The target is a bacterial protein of the dopa 4,5-dioxygenase family: MTIENYHAHIYYDDANRHIAEALREEIEQRFVMRMGRWREKPVGPHPQAMFQVAFENDVFARIVPWLLINRRGLDILIHPNTGSSLGDHTDHAIWLGNKLRLRLDELDNAS

The starting Fv, numbered sequentially along each chain: VH: EVQLVQSGAEVKKPGASVKVSCKASGYTFTKRNIHWVRQAPGQGLEWIGGIIPGDGYAKYRQKFQGRVTMTADTSTSTVYMELSSLRSEDTAVYYCARIEMLSGGRKGQKGRNVWGQGTLVTVSS VL: DVQVTQSPSSLSASVGDRVTITCRSSQSLYEDGFTDELSWYLHKPGKAPQLLIYEADNRFSGVPDRFSGSGSGTDFTLTISSLQPEDFATYYCMQLHSNPWTFGQGTKVEIK

The two are predicted to dock like this:
Amino acid sequence: MTIENYHAHIYYDDANRHIAEALREEIEQRFVMRMGRWREKPVGPHPQAMFQVAFENDVFARIVPWLLINRRGLDILIHPNTGSSLGDHTDHAIWLGNKLRLRLDELDNAS
Amino acid sequence: EVQLVQSGAEVKKPGASVKVSCKASGYTFTKRNIHWVRQAPGQGLEWIGGIIPGDGYAKYRQKFQGRVTMTADTSTSTVYMELSSLRSEDTAVYYCARIEMLSGGRKGQKGRNVWGQGTLVTVSS
Amino acid sequence: DVQVTQSPSSLSASVGDRVTITCRSSQSLYEDGFTDELSWYLHKPGKAPQLLIYEADNRFSGVPDRFSGSGSGTDFTLTISSLQPEDFATYYCMQLHSNPWTFGQGTKVEIK
């Protein structure tokens, strides 16, 4: 099993979207990564609004500690991408803040 | 207006080192990354690596790991690329560039992709 | 590493012609929730490369609308709908999906 890269999902709601906007901009300034779209409504397994960030293995030790300190109360899912989508969102997942209830049946079991 | 201005052409012998400078202006230097790309004569473009000027973190293409060092001087808004143990195949035009990842629906504004004028480095005995 | 391969290596065309250049990635650049990080550059001798297309199909600021990009996943295309005299150059695709970032070999477009 090989980790290809990581995703971080930064969750927010209407009350704290401005925090998510500030955090997103700061991530773009500080790290080498790919920034995903704003997802204003739940999509796939994700139970609320979020944006996602893709980053390579060698960024993990820089971005993850920074997110720990600077998430400002937003809940964050960090997971590897190994080819096992279910495992990556469950056994391989890191949660910063509250662990949200993912809609695991939305991961497309037809893998 | 975002500008990147590079140091002049260099002629070096095999085994020497070269340090190319790239002075940035028109934006907050520490808030955007700088990348280096080269083109050898008759060859295509090749990414060398990039640096985050605010904290000095640099990432290099593996083939240059151990021979390249990128540094930033925030007091002069200048990035440097030093390439050591030069070989004839290192003869190339070296560019610094501000290449922003434009994903997430961002507009491709001119300041988000800006290249220096290039620096010819010639390695010959 | 992710490799991107262009076709053709060179071509000759007349002013007004439609020109198509392809770029194939060794790995899919598609991820749900992201755009395909595939760019197209124009490069003339003695000049710095110029970005034409980003995220596979978005024109960069100031780029004429005769340039368009298309494709997703592994197969991408740059199209010049009506070739102009200033369009003779070498064109490169570049993937920014994975490090190291890589360029195609280039396609030299020559005006007849």

All structures and binding changes here were predicted by computer, not measured.

The first mutant combined heavy R32H and light N99T. The arginine had only grazed target Q29, and the asparagine target V32 and E56. The result was a large predicted gain, and this became the parent. Light T99 lay against target E56 and hydrogen-bonded to it through both backbone and side chain, while heavy K59 gained a salt bridge to the same glutamate. Heavy H32 held no steady contact, so the threonine looked the likelier contributor, though neither edit was tested alone.

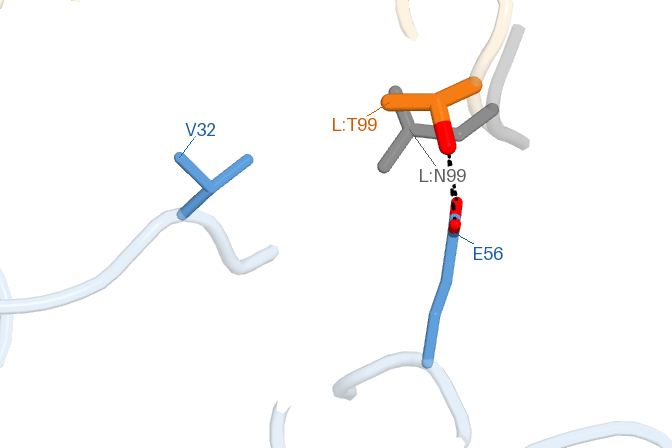
Light N99T beside target V32 and E56, with the old side chain gray, the new one orange and target residues blue. Each close-up shows one of several predicted models, with close polar atoms joined by dashes; some don't hold up in repeat predictions, and the text doesn't count them.

Heavy Y57D replaced a tyrosine that rested on target R62. It ranked far lower. The aspartate kept contact with R62 and even formed a salt bridge, which suggests that a broad ring against the arginine was worth more than an opposite charge.

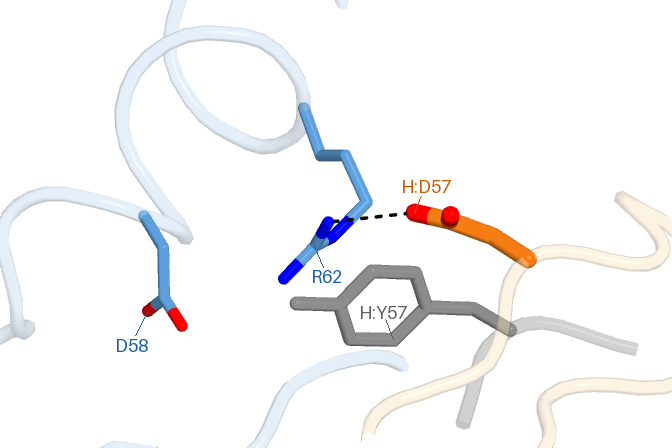
Heavy Y57D with target D58 and R62.

Next came heavy G105M with light F34I. The glycine had no stable partner, whereas the phenylalanine touched target H7, R34, M35, G36, Q52, V53 and A54, and its backbone bonded to R37. Predicted binding was far weaker. No reliable pose emerged to show new contacts. Losing such a well-surrounded ring was a plausible cause, but the methionine could not be excluded.

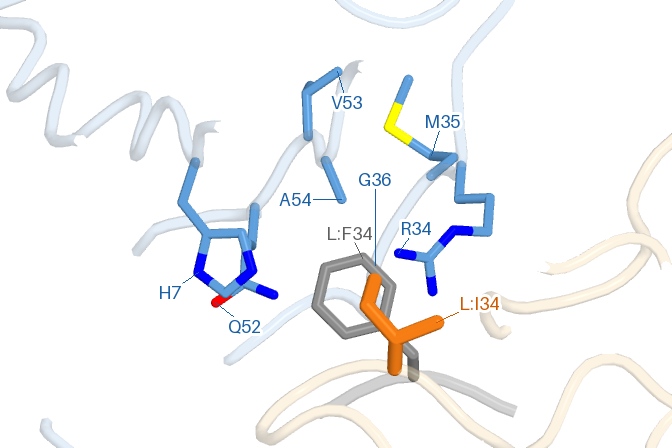
Light F34I with target H7, R34 to G36 and Q52 to A54.

Heavy D55W changed an aspartate that formed a salt bridge with target R62. The modelled interface deteriorated. Tryptophan reached target F31, R62 and W66, but the added packing apparently did not repay the lost charge pair.

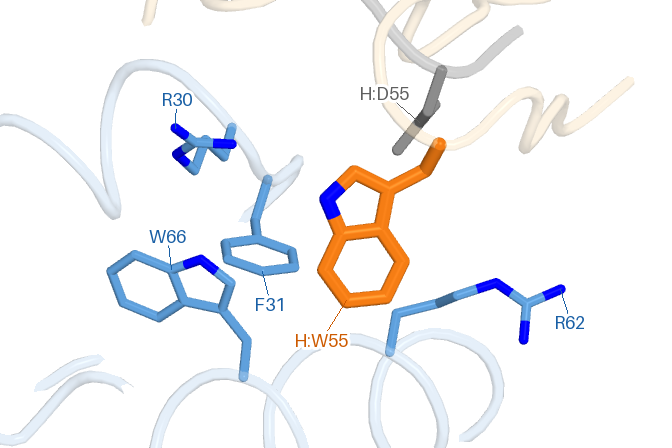
Heavy D55W among target R30, F31, R62 and W66.

Light D32E lengthened an acid paired with target R39. This ranked higher and was carried forward. The glutamate only brushed target R39, Q52 and N109 to S111, and light F34 lost its backbone bond to target R37. However, light E31 gained a hydrogen bond to target N5 and packing against H7, so the benefit may have come from the loop settling differently.

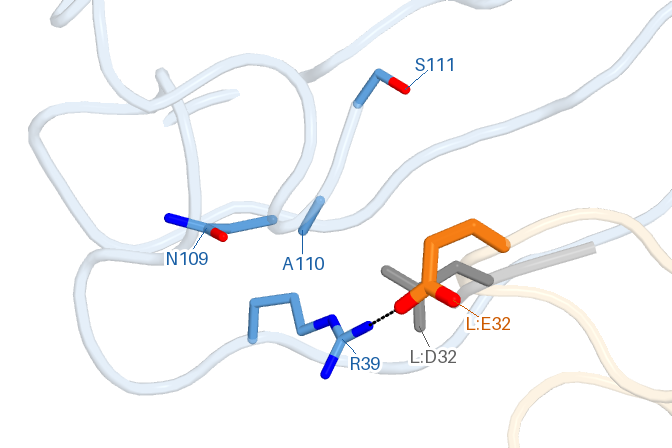
Light D32E near target R39, N109, A110 and S111.

Heavy I52S and heavy Y57E were made together, replacing an isoleucine that sat against target R30 and F31 and the tyrosine on R62. A large predicted loss followed. The serine hydrogen-bonded to R62 and the glutamate lay against it, while light E31 lost its recent contacts. Polar side chains probably replaced the greasy and aromatic surfaces poorly.

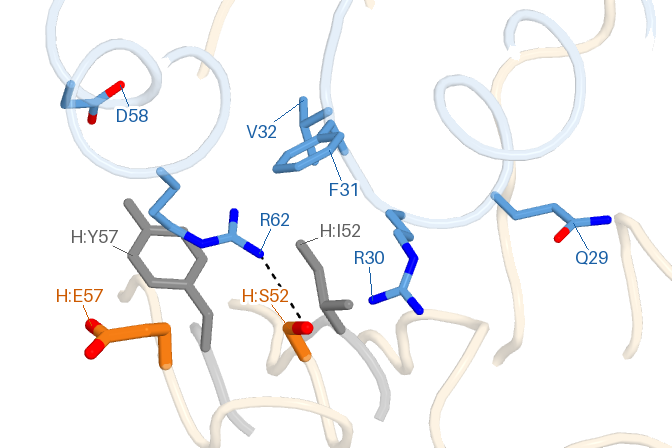
Heavy I52S and Y57E with target Q29 to V32, D58 and R62.

Heavy G104D added a side chain where the backbone had hydrogen-bonded to target R24. Predicted binding was essentially unchanged, and the parent stayed. The aspartate skimmed target R24 and W38. Heavy S103 lost its bond to target M35 and heavy R106 its bridge to target E28, perhaps offset by light E32 settling against target A110.

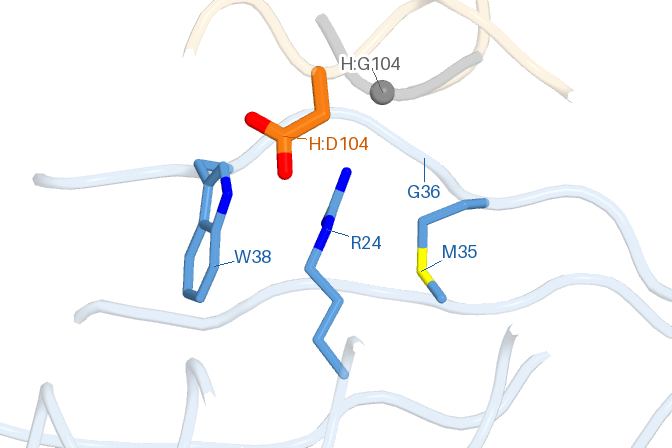
Heavy G104D near target R24, M35, G36 and W38.

Another mutant paired heavy Y57E, again removing the ring from target R62, with heavy R106Y. That arginine had bridged to target E28 while lying near the like-charged R24. The modelled interface deteriorated sharply. The glutamate still touched R62, but the new tyrosine found no lasting partner, the pose shifted, and hydrogen bonds to target M35 and R34 disappeared. This fitted a need for heavy Y57, though the two effects could not be separated.

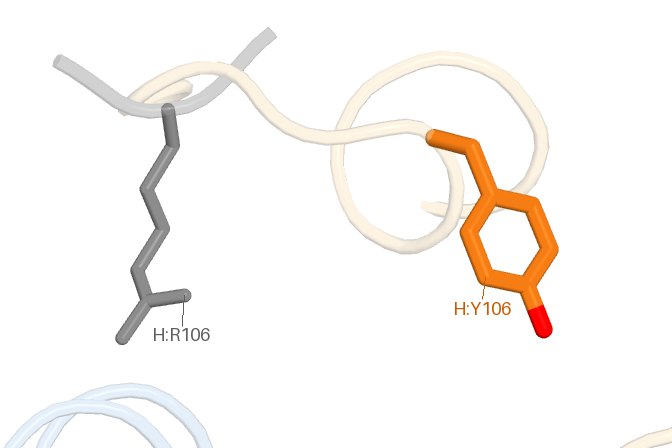
Heavy R106Y, with the old binder laid onto the new pose and no target residue close enough to draw.

Light T99L replaced the threonine hydrogen-bonded to target E56. Predicted binding became much weaker. Leucine leaned on target V32 instead, and heavy K59 lost its bridge to E56. Since leucine has no hydroxyl, the likely cause was disruption of the polar network around that glutamate.

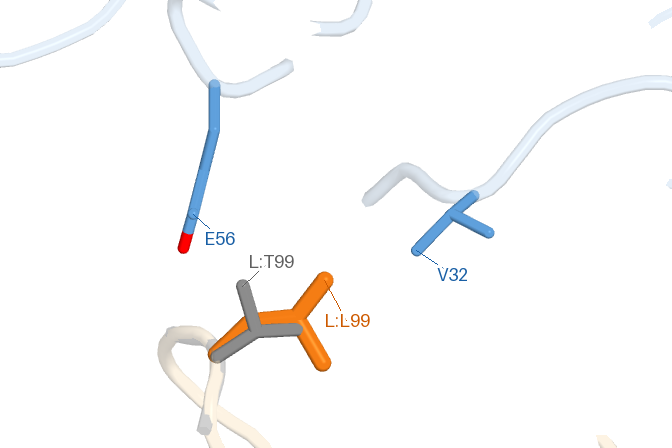
Light T99L with target V32 and E56.

Light S98T added a methyl group to a residue in marginal contact with target E56. It ranked about level and was not kept. Threonine was just as peripheral, which probably explains the indifference.

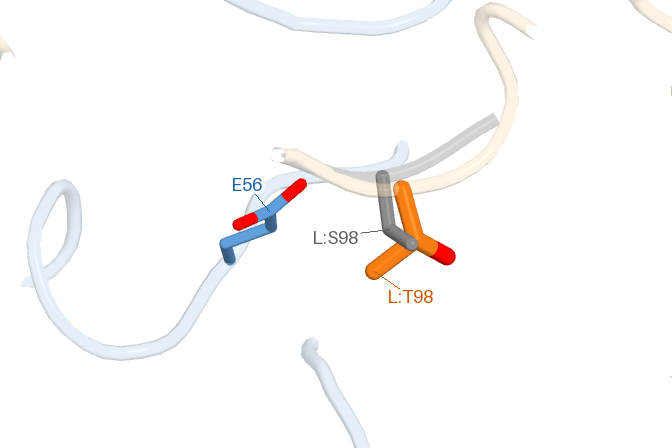
Light S98T beside target E56.

Heavy I52F put a ring where isoleucine had touched target R30 and F31. The modelled interface improved, making this the parent. Phenylalanine retained only R30, but heavy H32 now met target Q29, heavy N33 bonded to the backbone of target R30, and heavy M101 reached target M33. These contacts apparently outweighed those lost by heavy K31, S103 and G104.

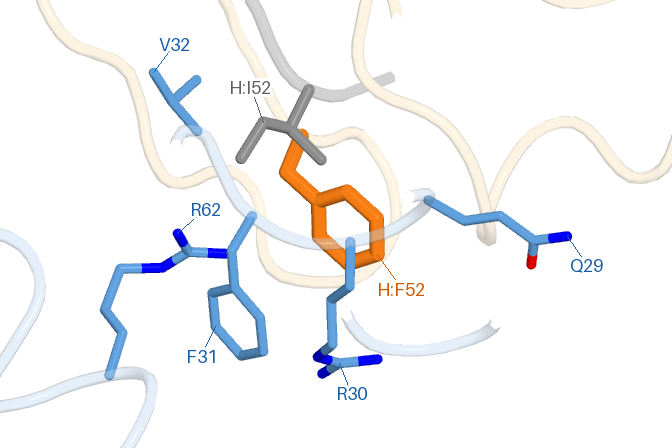
Heavy I52F with target Q29 to V32 and R62.

Heavy N33Y came with light T35D. The asparagine had bonded to the backbone of target R30, and the threonine had grazed target R37. There was no clear predicted gain or loss, so the parent stood. Tyrosine kept the bond, added one to target R62 and covered R30 to V32, while aspartate bridged to R37. Heavy R112 lost its bridge to target E28, but the contacts did not fully explain the tie.

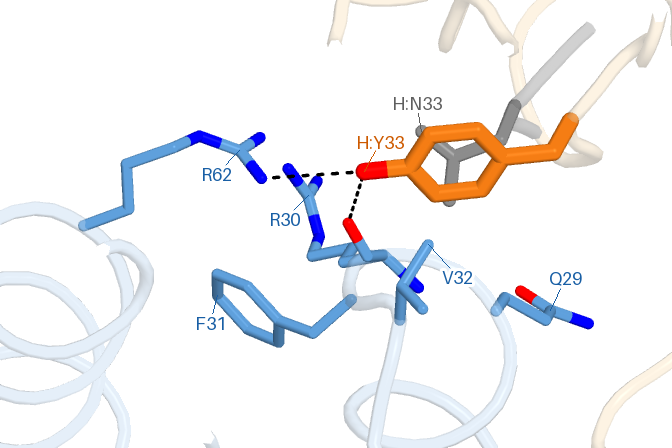
Heavy N33Y with target Q29 to V32 and R62.

Light G33D and light H97K altered residues whose backbones bonded to target R37 and R34, respectively, with the histidine also resting on R34. The pair ranked lower. Aspartate kept the backbone bond and engaged target R39 and Q52, while lysine put a positive charge beside R34. Light F34 also lost its packing on target V53 and a backbone bond to R37. Either repulsion or a disturbed loop could have been responsible.

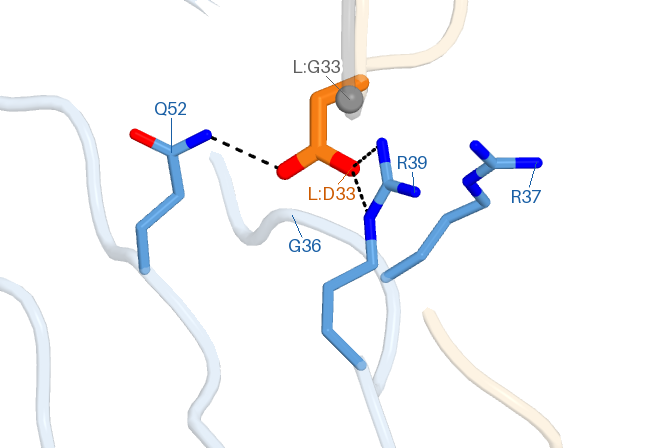
Light G33D among target G36, R37, R39 and Q52.

Heavy N33I and heavy F52Y changed the asparagine bonded to target R30 and the ring lying against it. Predicted binding held steady, and neither edit was adopted. Isoleucine touched target R30 and F31 and made a backbone bond with Q29, while tyrosine preserved the packing and added a hydrogen bond to R30. These seemed to be roughly equivalent ways of covering the patch.

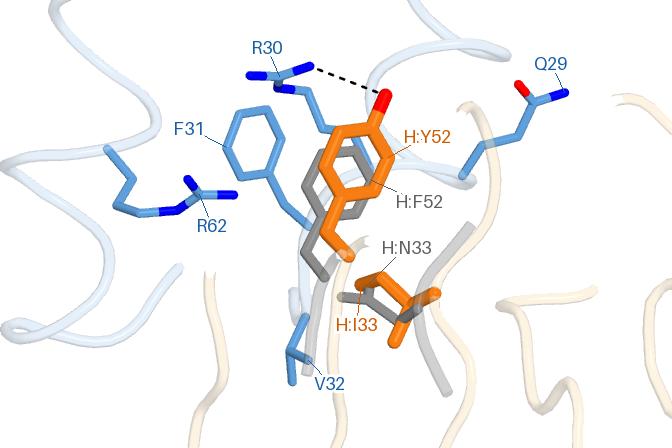
Heavy N33I and F52Y with target Q29 to V32 and R62.

Heavy R106P was combined with light E32D. In this parent, the old residues formed salt bridges with target E25 and R39, respectively. The ranking hardly moved, and the parent was retained. Proline made no steady contact and aspartate only brushed target R39 and Q52, suggesting that both bridges were dispensable here.

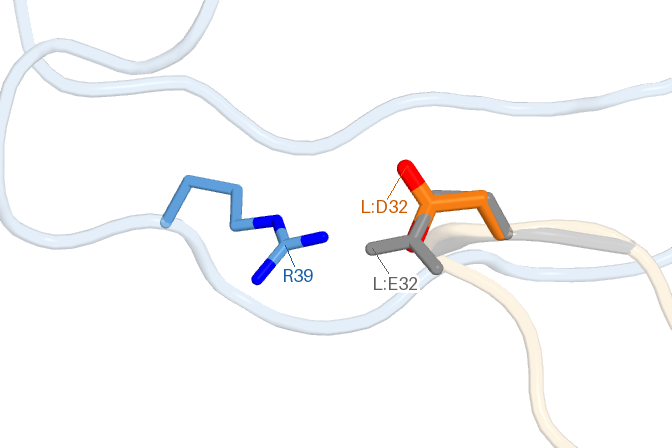
Light E32D beside target R39.

Heavy F52I with heavy R112S replaced the ring on target R30 and an arginine bridging target E25 and E28. This gave a predicted loss. Serine had no stable partner, and although isoleucine touched target R30 and F31, heavy H32 and N33 lost their contacts. Undoing heavy I52F may have been enough to explain the drop, leaving the arginine's share uncertain.

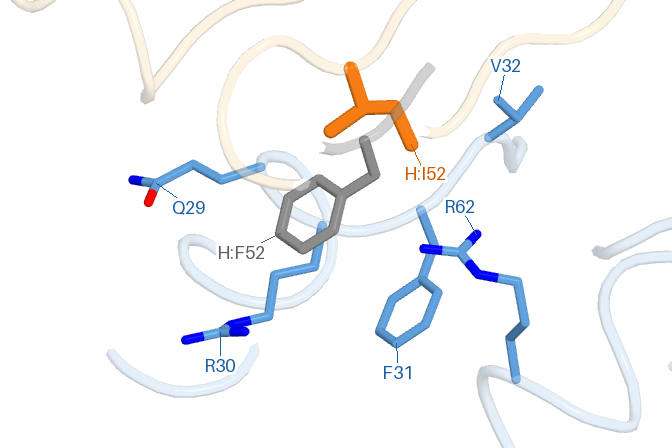
Heavy F52I with target Q29 to V32 and R62.

The best design carried heavy R32H and I52F with light D32E and N99T, and ranked far above the start, with a confidently predicted interface: VH: EVQLVQSGAEVKKPGASVKVSCKASGYTFTKHNIHWVRQAPGQGLEWIGGIFPGDGYAKYRQKFQGRVTMTADTSTSTVYMELSSLRSEDTAVYYCARIEMLSGGRKGQKGRNVWGQGTLVTVSS VL: DVQVTQSPSSLSASVGDRVTITCRSSQSLYEEGFTDELSWYLHKPGKAPQLLIYEADNRFSGVPDRFSGSGSGTDFTLTISSLQPEDFATYYCMQLHSTPWTFGQGTKVEIK

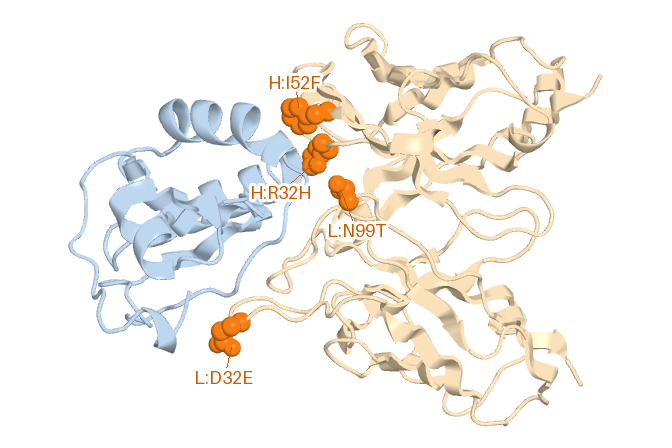
The whole final complex, with the target pale blue, the binder pale orange and side chains that differ from the start as orange spheres.

For this target, the predictions favored aromatic packing supported by well-placed polar groups. That meant tyrosine at heavy 57 against target R62, phenylalanine or perhaps tyrosine at heavy 52 against target R30, and probably phenylalanine at light 34 among target H7, R34 to G36 and Q52 to A54. Target E56 was best served by a small hydrogen-bonding threonine at light 99, with heavy K59 alongside, and target R62 by an acid at heavy 55. Glutamate at light 32 helped once, though a later paired reversal was neutral. Heavy 33, 104 and 106 and light 35 and 98 each tolerated some change.

The predictions argued against acids at heavy 57, tryptophan at heavy 55 and leucine at light 99. With less certainty, because the edits came in pairs, they also disfavored serine at heavy 52, isoleucine at light 34 and lysine at light 97 beside target R34. An extra salt bridge was no assurance of stronger predicted binding, especially when it cost an aromatic ring.